# Designing a minibinder against a DUF4359 domain

How can a small helical protein grip a surface that mixes greasy side chains, polar groups and charges of both signs? Nonpolar groups gain from being buried, whereas polar groups give up water and need a partner in return. This is the problem posed by our target, a DUF4359 domain-containing protein from a Flavobacteriales bacterium.

Target sequence: MDLKRRLQLYLVGLVIGGVAAYFFYGDRLTNAAWTPEEKIKQRLRSTLIQAAPEAQRALQERALQLADVRAAVDRATIDLGRTVRTSDTLYYAVDTDLKGENVRLIVVGLRDFDRDSTATLWRIEQRQ

The starting binder, 78 residues long: DIEEKLLEFIDKNQEKYQSSEEGRYEFLKELFRLYRRLDRPFDFKKFESLIQKTQPLIDAKISNEEFFRLVKEILESQ

Predicted starting complex, target first:
């Protein structure tokens, strides 16, 4: 078996792999090497976001709505070192910008995602 | 058909939920809890799309009737 034949078989394998991507089955086919940050962002994209009273006031002061928060989370960087886990609850440190201001969003969610597809914006902290 | 069951849930629960921001949030929370139980195998991409499209309706300046109409329309467009 010569090198040309082996290369042709390799190219066939690439085509088959490309066809599999053609199906566009969820992100599972394209996410074999997910980072923890990407997993957290996918989870947050799959949650309904509400704001705790203090965070709601902070949004109102900035003339922002929850839709603006969702957009900011989507473009954010997750600070894994400052994300806190308890037995039932996750406190995500979500670093992003809101109208050009550098902020840290503290977003709270349940560890049991299957039970509740919600997240609470707990606090908006100003970053340097 | 998961869509049919979700539409039935919406019709059954319209009167229960008020048009307030809290009522809309609670309604969607229960709707998507039902979705997660029924969708097998679970399609994360479709679920994300539904969440993204319905989130803005929670604080939109629309009537309660329009809110439920739009939620149904979003479900049917998937």
């Amino acid at each position: 078996m010569d090198l040309k034949r082996r290369l042709q078989l390799y190219l066939v394998g690439l085509v088959i792999g490309g066809v599999a991507a053609y199906f566009f089955y969820g992100d599972r086919l394209t996410n074999a090497a997910w980072t923890p940050e990407e997993k957290i962002k996918q989870r947050l994209r799959s949650t309904l976001i509400q704001a705790a009273p203090e965070a709601q006031r902070a949004l109102q002061e900035r003339a922002l709505q929850l839709a603006d928060v969702r957009a900011a989370v989507d473009r954010a960087t997750i600070d894994l070192g400052r994300t806190v886990r308890t037995s039932d609850t996750l406190y995500y440190a979500v670093d992003t910008d809101l109208k050009g201001e550098n902020v840290r969003l503290i977003v709270v969610g349940l560890r049991d995602f299957d039970r509740d597809s919600t997240a609470t914006l707990w606090r908006i902290e100003q970053r340097q | 058909d998961i869509e049919e069951k979700l539409l039935e849930f919406i019709d059954k629960n319209q009167e229960k939920y008020q048009s307030s921001e809290e009522g809309r949030y609670e309604f969607l929370k229960e709707l998507f809890r039902l979705y997660r139980r029924l969708d097998r195998p679970f399609d994360f991409k479709k679920f994300e799309s539904l969440i993204q499209k319905t989130q803005p309706l929670i604080d939109a300046k629309i009537s309660n009737e329009e809110f439920f109409r739009l939620v149904k329309e979003i479900l049917e467009s998937q």

All structures and outcomes here are computed predictions, untested by experiment. Every substitution is in the binder, and each variant is built from and compared with the working design, the best one so far.

## The target's strand and the residues flanking it

Q: Binder Tyr25 lies against target Leu48, Gln50 and Thr118 and hydrogen-bonds to the Leu48 backbone, while binder Phe44 grazes target Gln42. If we change tyrosine 25 to leucine and phenylalanine 44 to glutamine, does the binder hold on any differently?

A: Yes, it is predicted to hold on better, and this becomes the working design. Leu25 still rests on target Leu48 and Gln50, Gln44 hydrogen-bonds to target Ser46, and binder Lys29 gains a salt bridge with target Asp116. These gains may outweigh the lost contacts, but neither substitution can take sole credit.

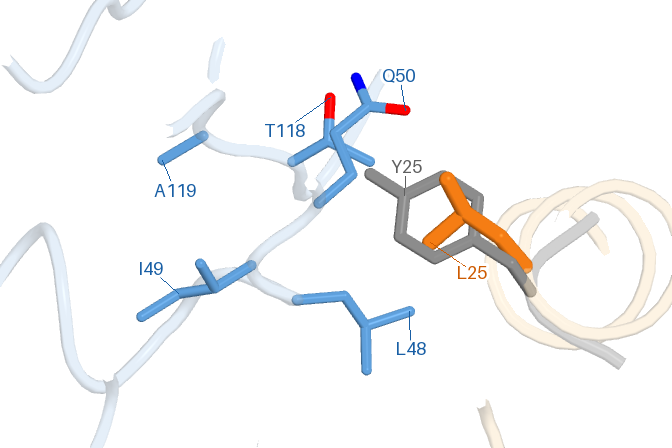
Tyrosine 25 to leucine, with the old side chain gray, the new one orange, and target residues including Leu48, Gln50 and Thr118 blue. Dashes in these pictures mark polar contacts in a single prediction; a bond that most other predictions lack is treated as absent in the text.

Q: Binder Asp59 touches target Gln65 and Leu66 and hydrogen-bonds to the Leu66 backbone. Would changing aspartate 59 to glutamate weaken binding?

A: Yes, predicted binding is far worse, and Asp59 stays. The variant cannot be placed reliably on the target. A longer side chain might strain the backbone bond, but that is only a guess.

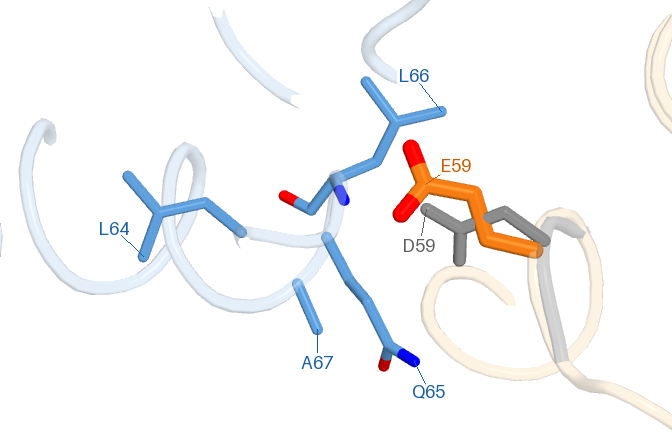
Aspartate 59 to glutamate, laid onto the earlier pose beside target Gln65, Leu66 and Ala67.

Q: Binder Ile2, in the first helix, makes no lasting contact with the target. Is changing isoleucine 2 to leucine enhancing, neutral or detrimental for affinity?

A: Neutral, by prediction, so the working design is unchanged. Leu2 also stays clear of the target, which probably explains the indifference.

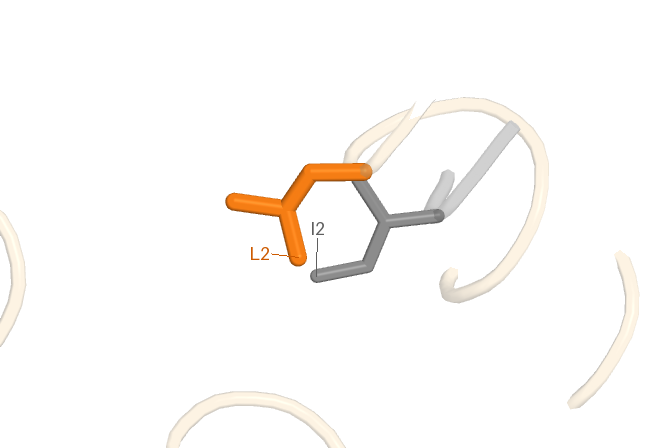
Isoleucine 2 to leucine, with no target residue near enough to draw.

Q: Binder Glu3 has no steady target partner, while Asp59 meets target Gln65 and Leu66. Does binding get better or worse when we change glutamate 3 to arginine and aspartate 59 to glutamate?

A: Most likely neither: computed binding is about the same, and neither substitution is kept. Arg3 finds no partner, and Glu59 reproduces the aspartate's contacts, backbone bond included. Glutamate can therefore fit, and the contacts do not explain why it fares so badly alone.

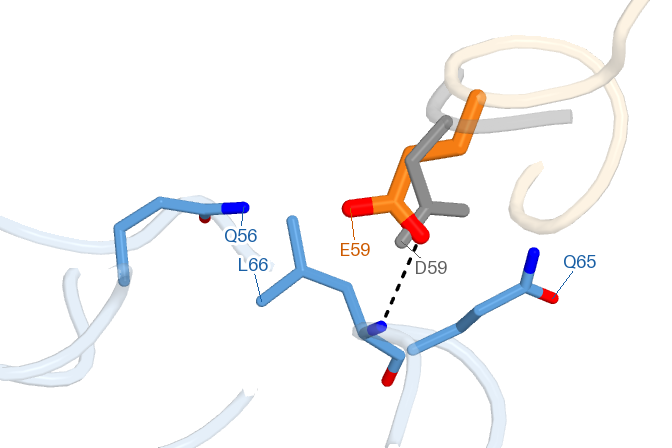
Aspartate 59 to glutamate beside target Gln56, Gln65 and Leu66.

## The middle of the binder's third helix

Q: Binder Ile51 sits against target Ser46, Thr47 and Leu48. Binder Gln55 lies on target Ile49 and Arg70, hydrogen-bonding to Arg70 and the Ile49 backbone. If we change isoleucine 51 to lysine and glutamine 55 to glutamate, does the grip change?

A: Yes, the modelled grip is far weaker, and the pair is dropped. No dependable binding arrangement emerges. Lysine may bury a charge beside target Leu48, and glutamate lacks glutamine's hydrogen-bond donor, so either could be responsible.

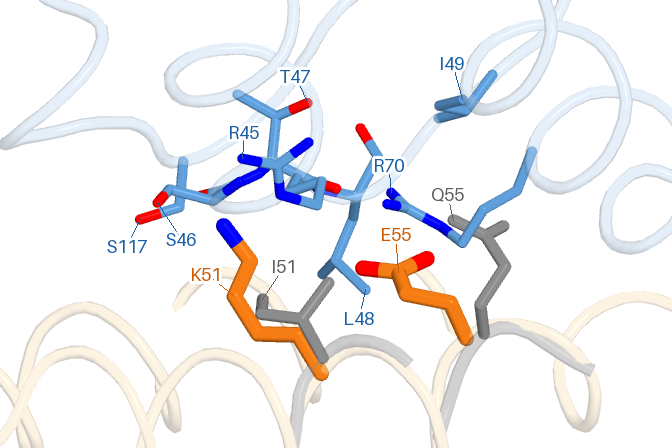
Isoleucine 51 to lysine and glutamine 55 to glutamate, laid onto the earlier pose near target Leu48, Ile49 and Arg70.

Q: Binder Glu21 brushes target Gln56 and Leu66, while binder Gln55 links target Ile49 and Arg70. Would a variant changing glutamate 21 to threonine and glutamine 55 to tryptophan bind less well?

A: Yes, far less well in the prediction, so it is set aside. Its placement on the target is uncertain. A bulky ring replacing a hydrogen-bonded amide seems the likelier cause, though Thr21 may contribute.

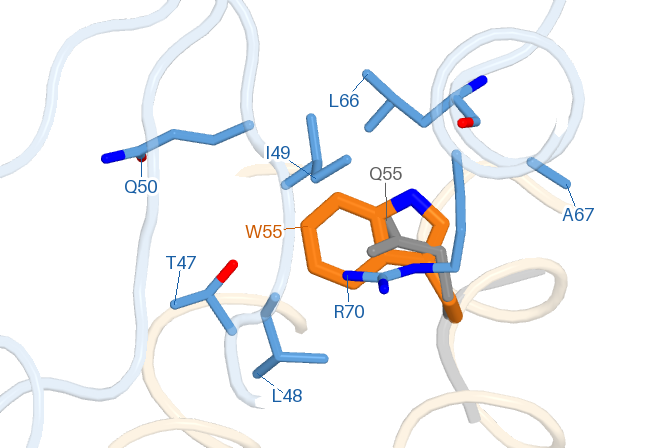
Glutamine 55 to tryptophan, laid onto the earlier pose near target Ile49, Leu66 and Arg70.

Q: Binder Pro56 rests on target Ala67. How would you classify proline 56 to isoleucine: enhancing, neutral or detrimental?

A: Neutral for predicted affinity, and Pro56 stays. Ile56 only skims target Ala67, while binder Gln52 comes to rest on target Arg70, so small changes may cancel.

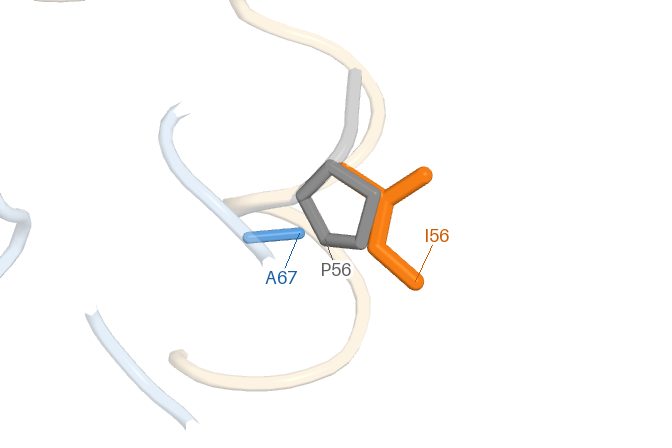
Proline 56 to isoleucine beside target Ala67.

## Around target Arg45 and Ser46, and the binder's fourth helix

Q: Binder Phe47 leans on target Ser46. Can you tell whether binding gets worse or better on changing phenylalanine 47 to tyrosine?

A: Better, the prediction says, and Tyr47 joins the working design. The ring still meets target Ser46, and its hydroxyl now bonds to that residue's backbone, plausibly adding a polar link with little disruption. Binder Arg33 also gains a hydrogen bond to the backbone of target Asp114, while binder Ile51 loses touch with target Thr47.

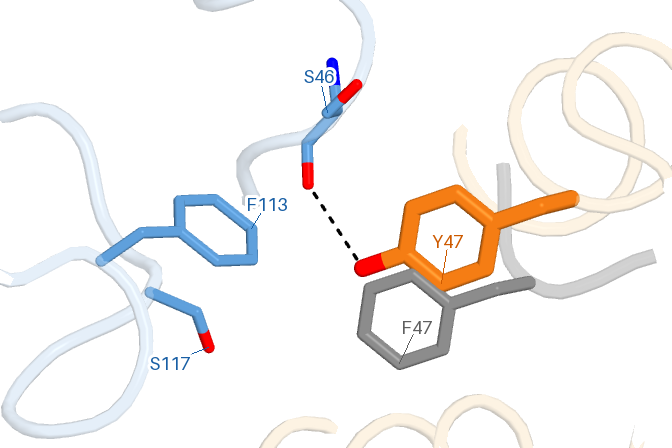
Phenylalanine 47 to tyrosine beside target Ser46, Phe113 and Ser117.

Q: Binder Glu76, in the fourth helix, has no persistent target contact. If we change glutamate 76 to lysine, does the binder hold on any differently?

A: Not really; the computed hold is much as before, and Glu76 stays. Lys76 makes no steady contact either, so the reversed charge is probably too remote to matter.

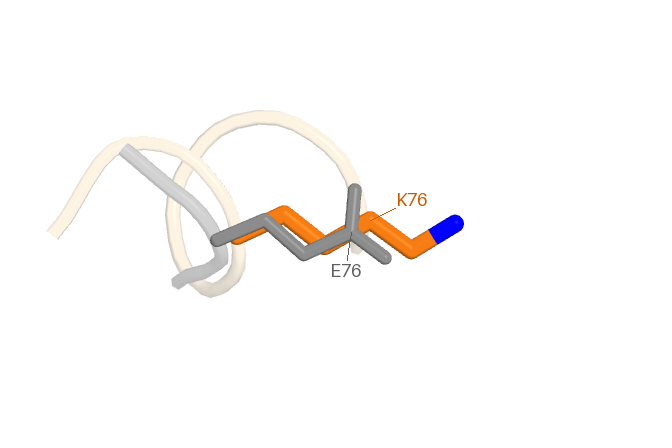
Glutamate 76 to lysine, with no target residue near enough to draw.

Q: Binder Leu25 now nestles against target Leu48, Gln50 and Thr118, and binder Gln44 hydrogen-bonds to target Ser46. Would changing leucine 25 to tyrosine and glutamine 44 to leucine weaken binding?

A: Yes, predicted binding falls sharply, and neither is kept. Tyr25 regains its bond to the target Leu48 backbone, but Leu44 merely grazes target Gln42 and Ser46. Among other shifts, binder Lys29 loses its salt bridge. Losing the glutamine's hydrogen bond may matter, though this pair cannot establish that.

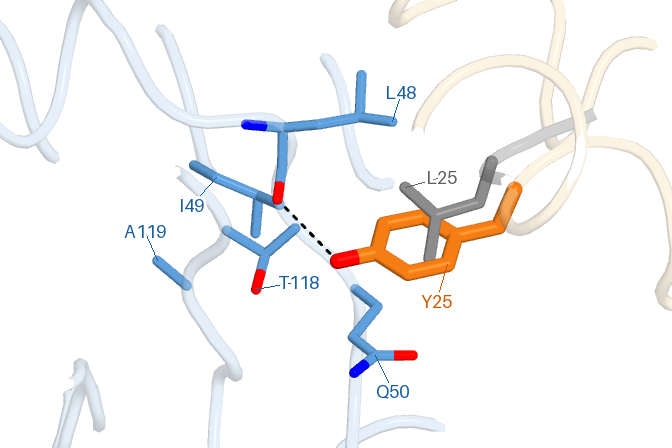
Leucine 25 to tyrosine beside target Leu48, Ile49, Gln50 and Thr118.

Q: Binder Glu48 lies along target Arg45 and forms a salt bridge with it. Is glutamate 48 to alanine enhancing, neutral or detrimental?

A: Strongly detrimental to modelled affinity, so Glu48 stays. Ala48 hardly reaches target Arg45 or Ser46, and binder Lys29 and Arg33 lose their polar links. Removing the charge partner of target Arg45 is the likely cause.

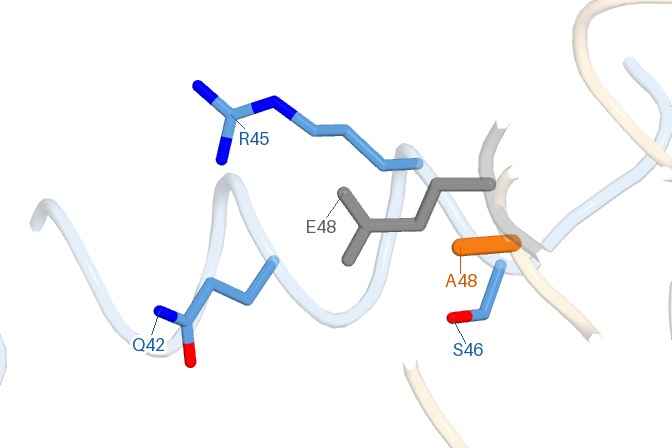
Glutamate 48 to alanine beside target Gln42, Arg45 and Ser46.

Q: Binder Gln44 shares a hydrogen bond with target Ser46. Does binding get better or worse on changing glutamine 44 to methionine?

A: Much worse, according to the prediction, and Gln44 stays. Met44 makes only glancing contact with target Ser46, and binder Tyr47 loses its bond to that serine's backbone. Methionine is similar in size to glutamine, so the amide seems to be what counts, which also fits the Leu44 variant.

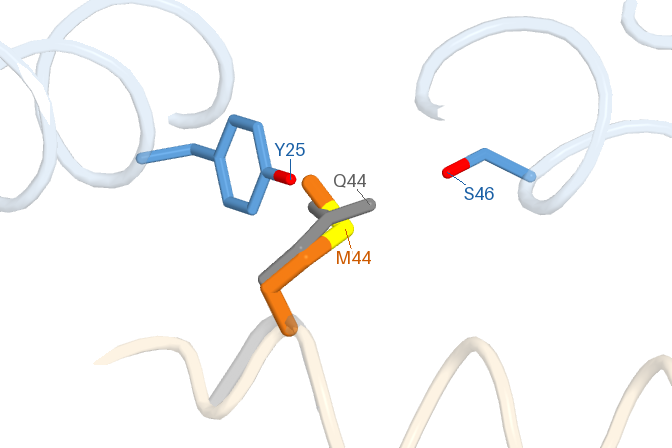
Glutamine 44 to methionine near target Tyr25 and Ser46, with the old binder laid onto the new pose.

## The centre of the site and its rim

Q: Binder Ile51 presses on target Leu48, and binder Asp59 touches target Leu66 and bonds to its backbone. If we change isoleucine 51 to tyrosine and aspartate 59 to lysine, is the hold any different?

A: Yes, it is expected to be far weaker, and both are discarded. The variant finds no convincing position on the target. Tyrosine may crowd the centre, and lysine cannot accept a hydrogen bond as aspartate can, but their effects cannot be separated.

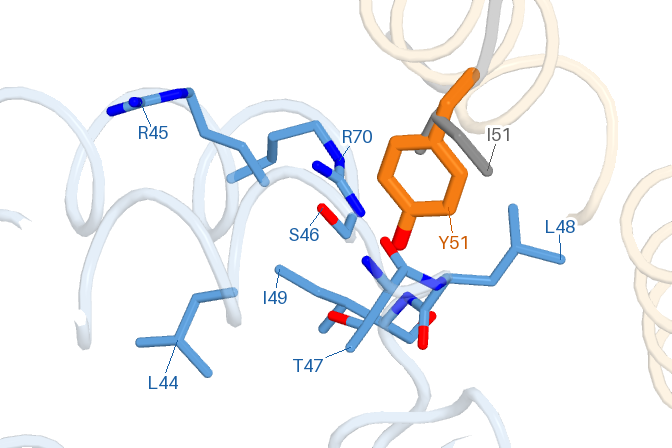
Isoleucine 51 to tyrosine, laid onto the earlier pose near target Ser46, Thr47 and Leu48.

Q: Binder Arg33 hydrogen-bonds to the backbone of target Asp114, and binder Lys45 brushes target Asn31. Would a variant changing arginine 33 to glutamine and lysine 45 to histidine bind less well?

A: Yes, it is predicted to bind less well, and the working design stands. Gln33 scarcely reaches target Asp114, His45 has no steady partner, and binder Asp59 no longer rests against target Leu66. Glutamine may be too short for the backbone bond, although histidine could share the blame.

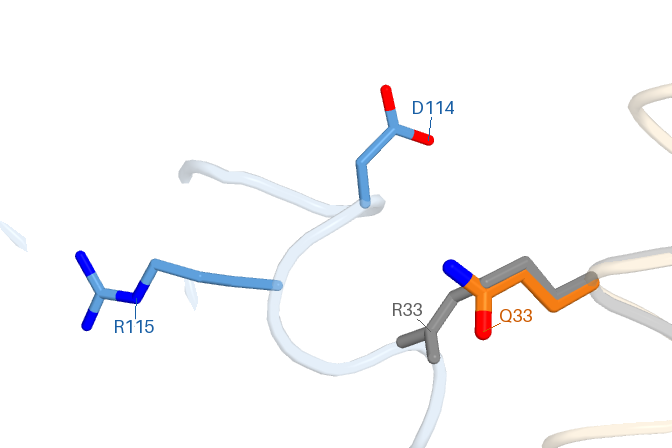
Arginine 33 to glutamine beside target Asp114 and Arg115.

Q: Binder Leu25 covers target Leu48, Gln50 and Thr118. Would you call leucine 25 to serine enhancing, neutral or detrimental?

A: Detrimental, with a large drop in computed affinity, so Leu25 stays. Ser25 hydrogen-bonds to target Gln50 but loses the leucine's packing. New polar bonds, here and elsewhere, apparently cannot replace the cover that leucine or tyrosine gives target Leu48.

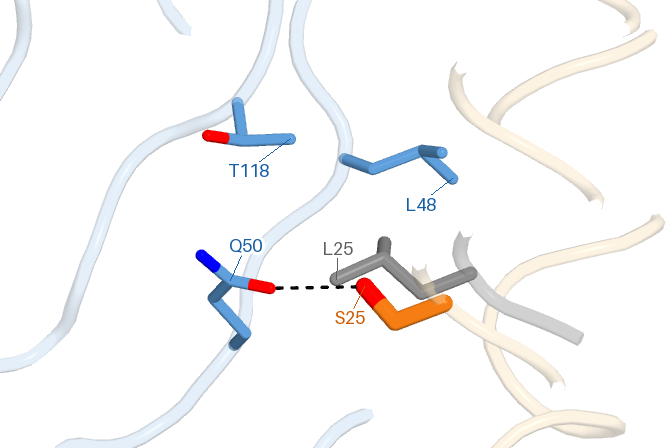
Leucine 25 to serine beside target Leu48, Gln50 and Thr118.

Q: Binder Gln55 hydrogen-bonds to target Arg70 and the backbone of target Ile49. Does binding get worse or better with glutamine 55 to isoleucine?

A: Far worse, by prediction, and Gln55 stays. No trustworthy complex emerges, as with the variants carrying glutamate or tryptophan here. An amide that both donates and accepts hydrogen bonds is plausibly what this position needs.

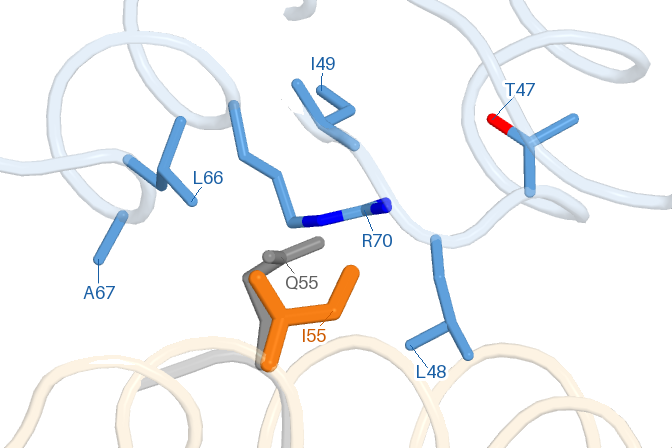
Glutamine 55 to isoleucine, laid onto the earlier pose near target Ile49 and Arg70.

Q: Binder Lys45 only just reaches target Asn31. If we change lysine 45 to serine, does the binder hold on any differently?

A: Not really; predicted binding is about the same, and Lys45 stays. Ser45 makes no lasting contact. This tolerance suggests, without proving it, that position 33 causes the loss in the variant with Gln33 and His45.

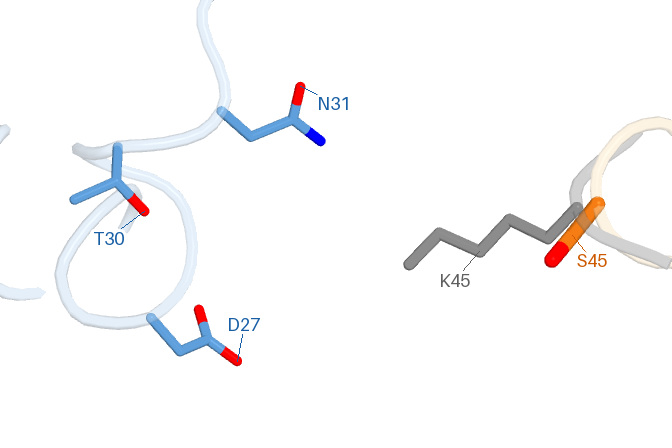
Lysine 45 to serine near target Asp27, Thr30 and Asn31.

## The whole interface

The best design carries tyrosine 25 to leucine, phenylalanine 44 to glutamine and phenylalanine 47 to tyrosine. It is predicted to bind far better than the starting design, with a confidently modelled interface.

Final sequence: DIEEKLLEFIDKNQEKYQSSEEGRLEFLKELFRLYRRLDRPFDQKKYESLIQKTQPLIDAKISNEEFFRLVKEILESQ

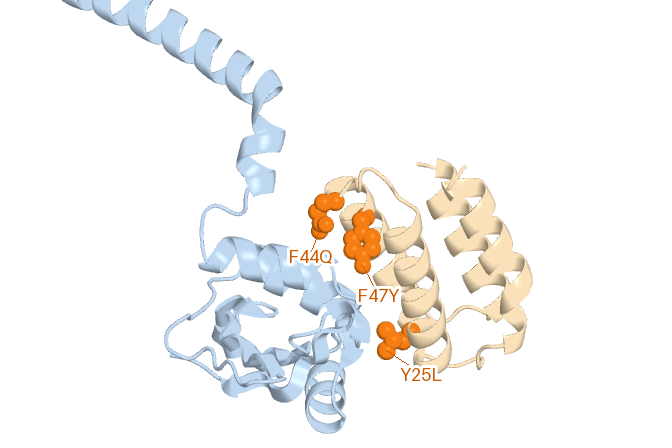
The final complex, with the target pale blue, the binder pale orange and the side chains that differ from the start as orange spheres.

The predictions favor a nonpolar cover over target Leu48, supplied by binder Leu25, Leu28, Phe32 and Ile51, although positions 28 and 32 are untested. Around it they favor matched polar partners: a glutamine at binder position 55 for target Ile49 and Arg70, a glutamine at 44 and a tyrosine at 47 for target Ser46, and an acid at 48 for target Arg45. At the rim, binder Lys29, Arg33 and Arg36 meet the target's Asp114 and Asp116, while binder Asp59 reaches the backbone of target Leu66, where glutamate gives mixed results.

The predictions disfavor a small polar side chain at binder position 25, nonpolar replacements for the amides at 44 and 55, and removal of the acid at 48. Charge or extra bulk at 51 also looks risky, though that evidence comes only from paired substitutions. The substitutions tried singly at positions 2, 45, 56 and 76 bring no predicted gain.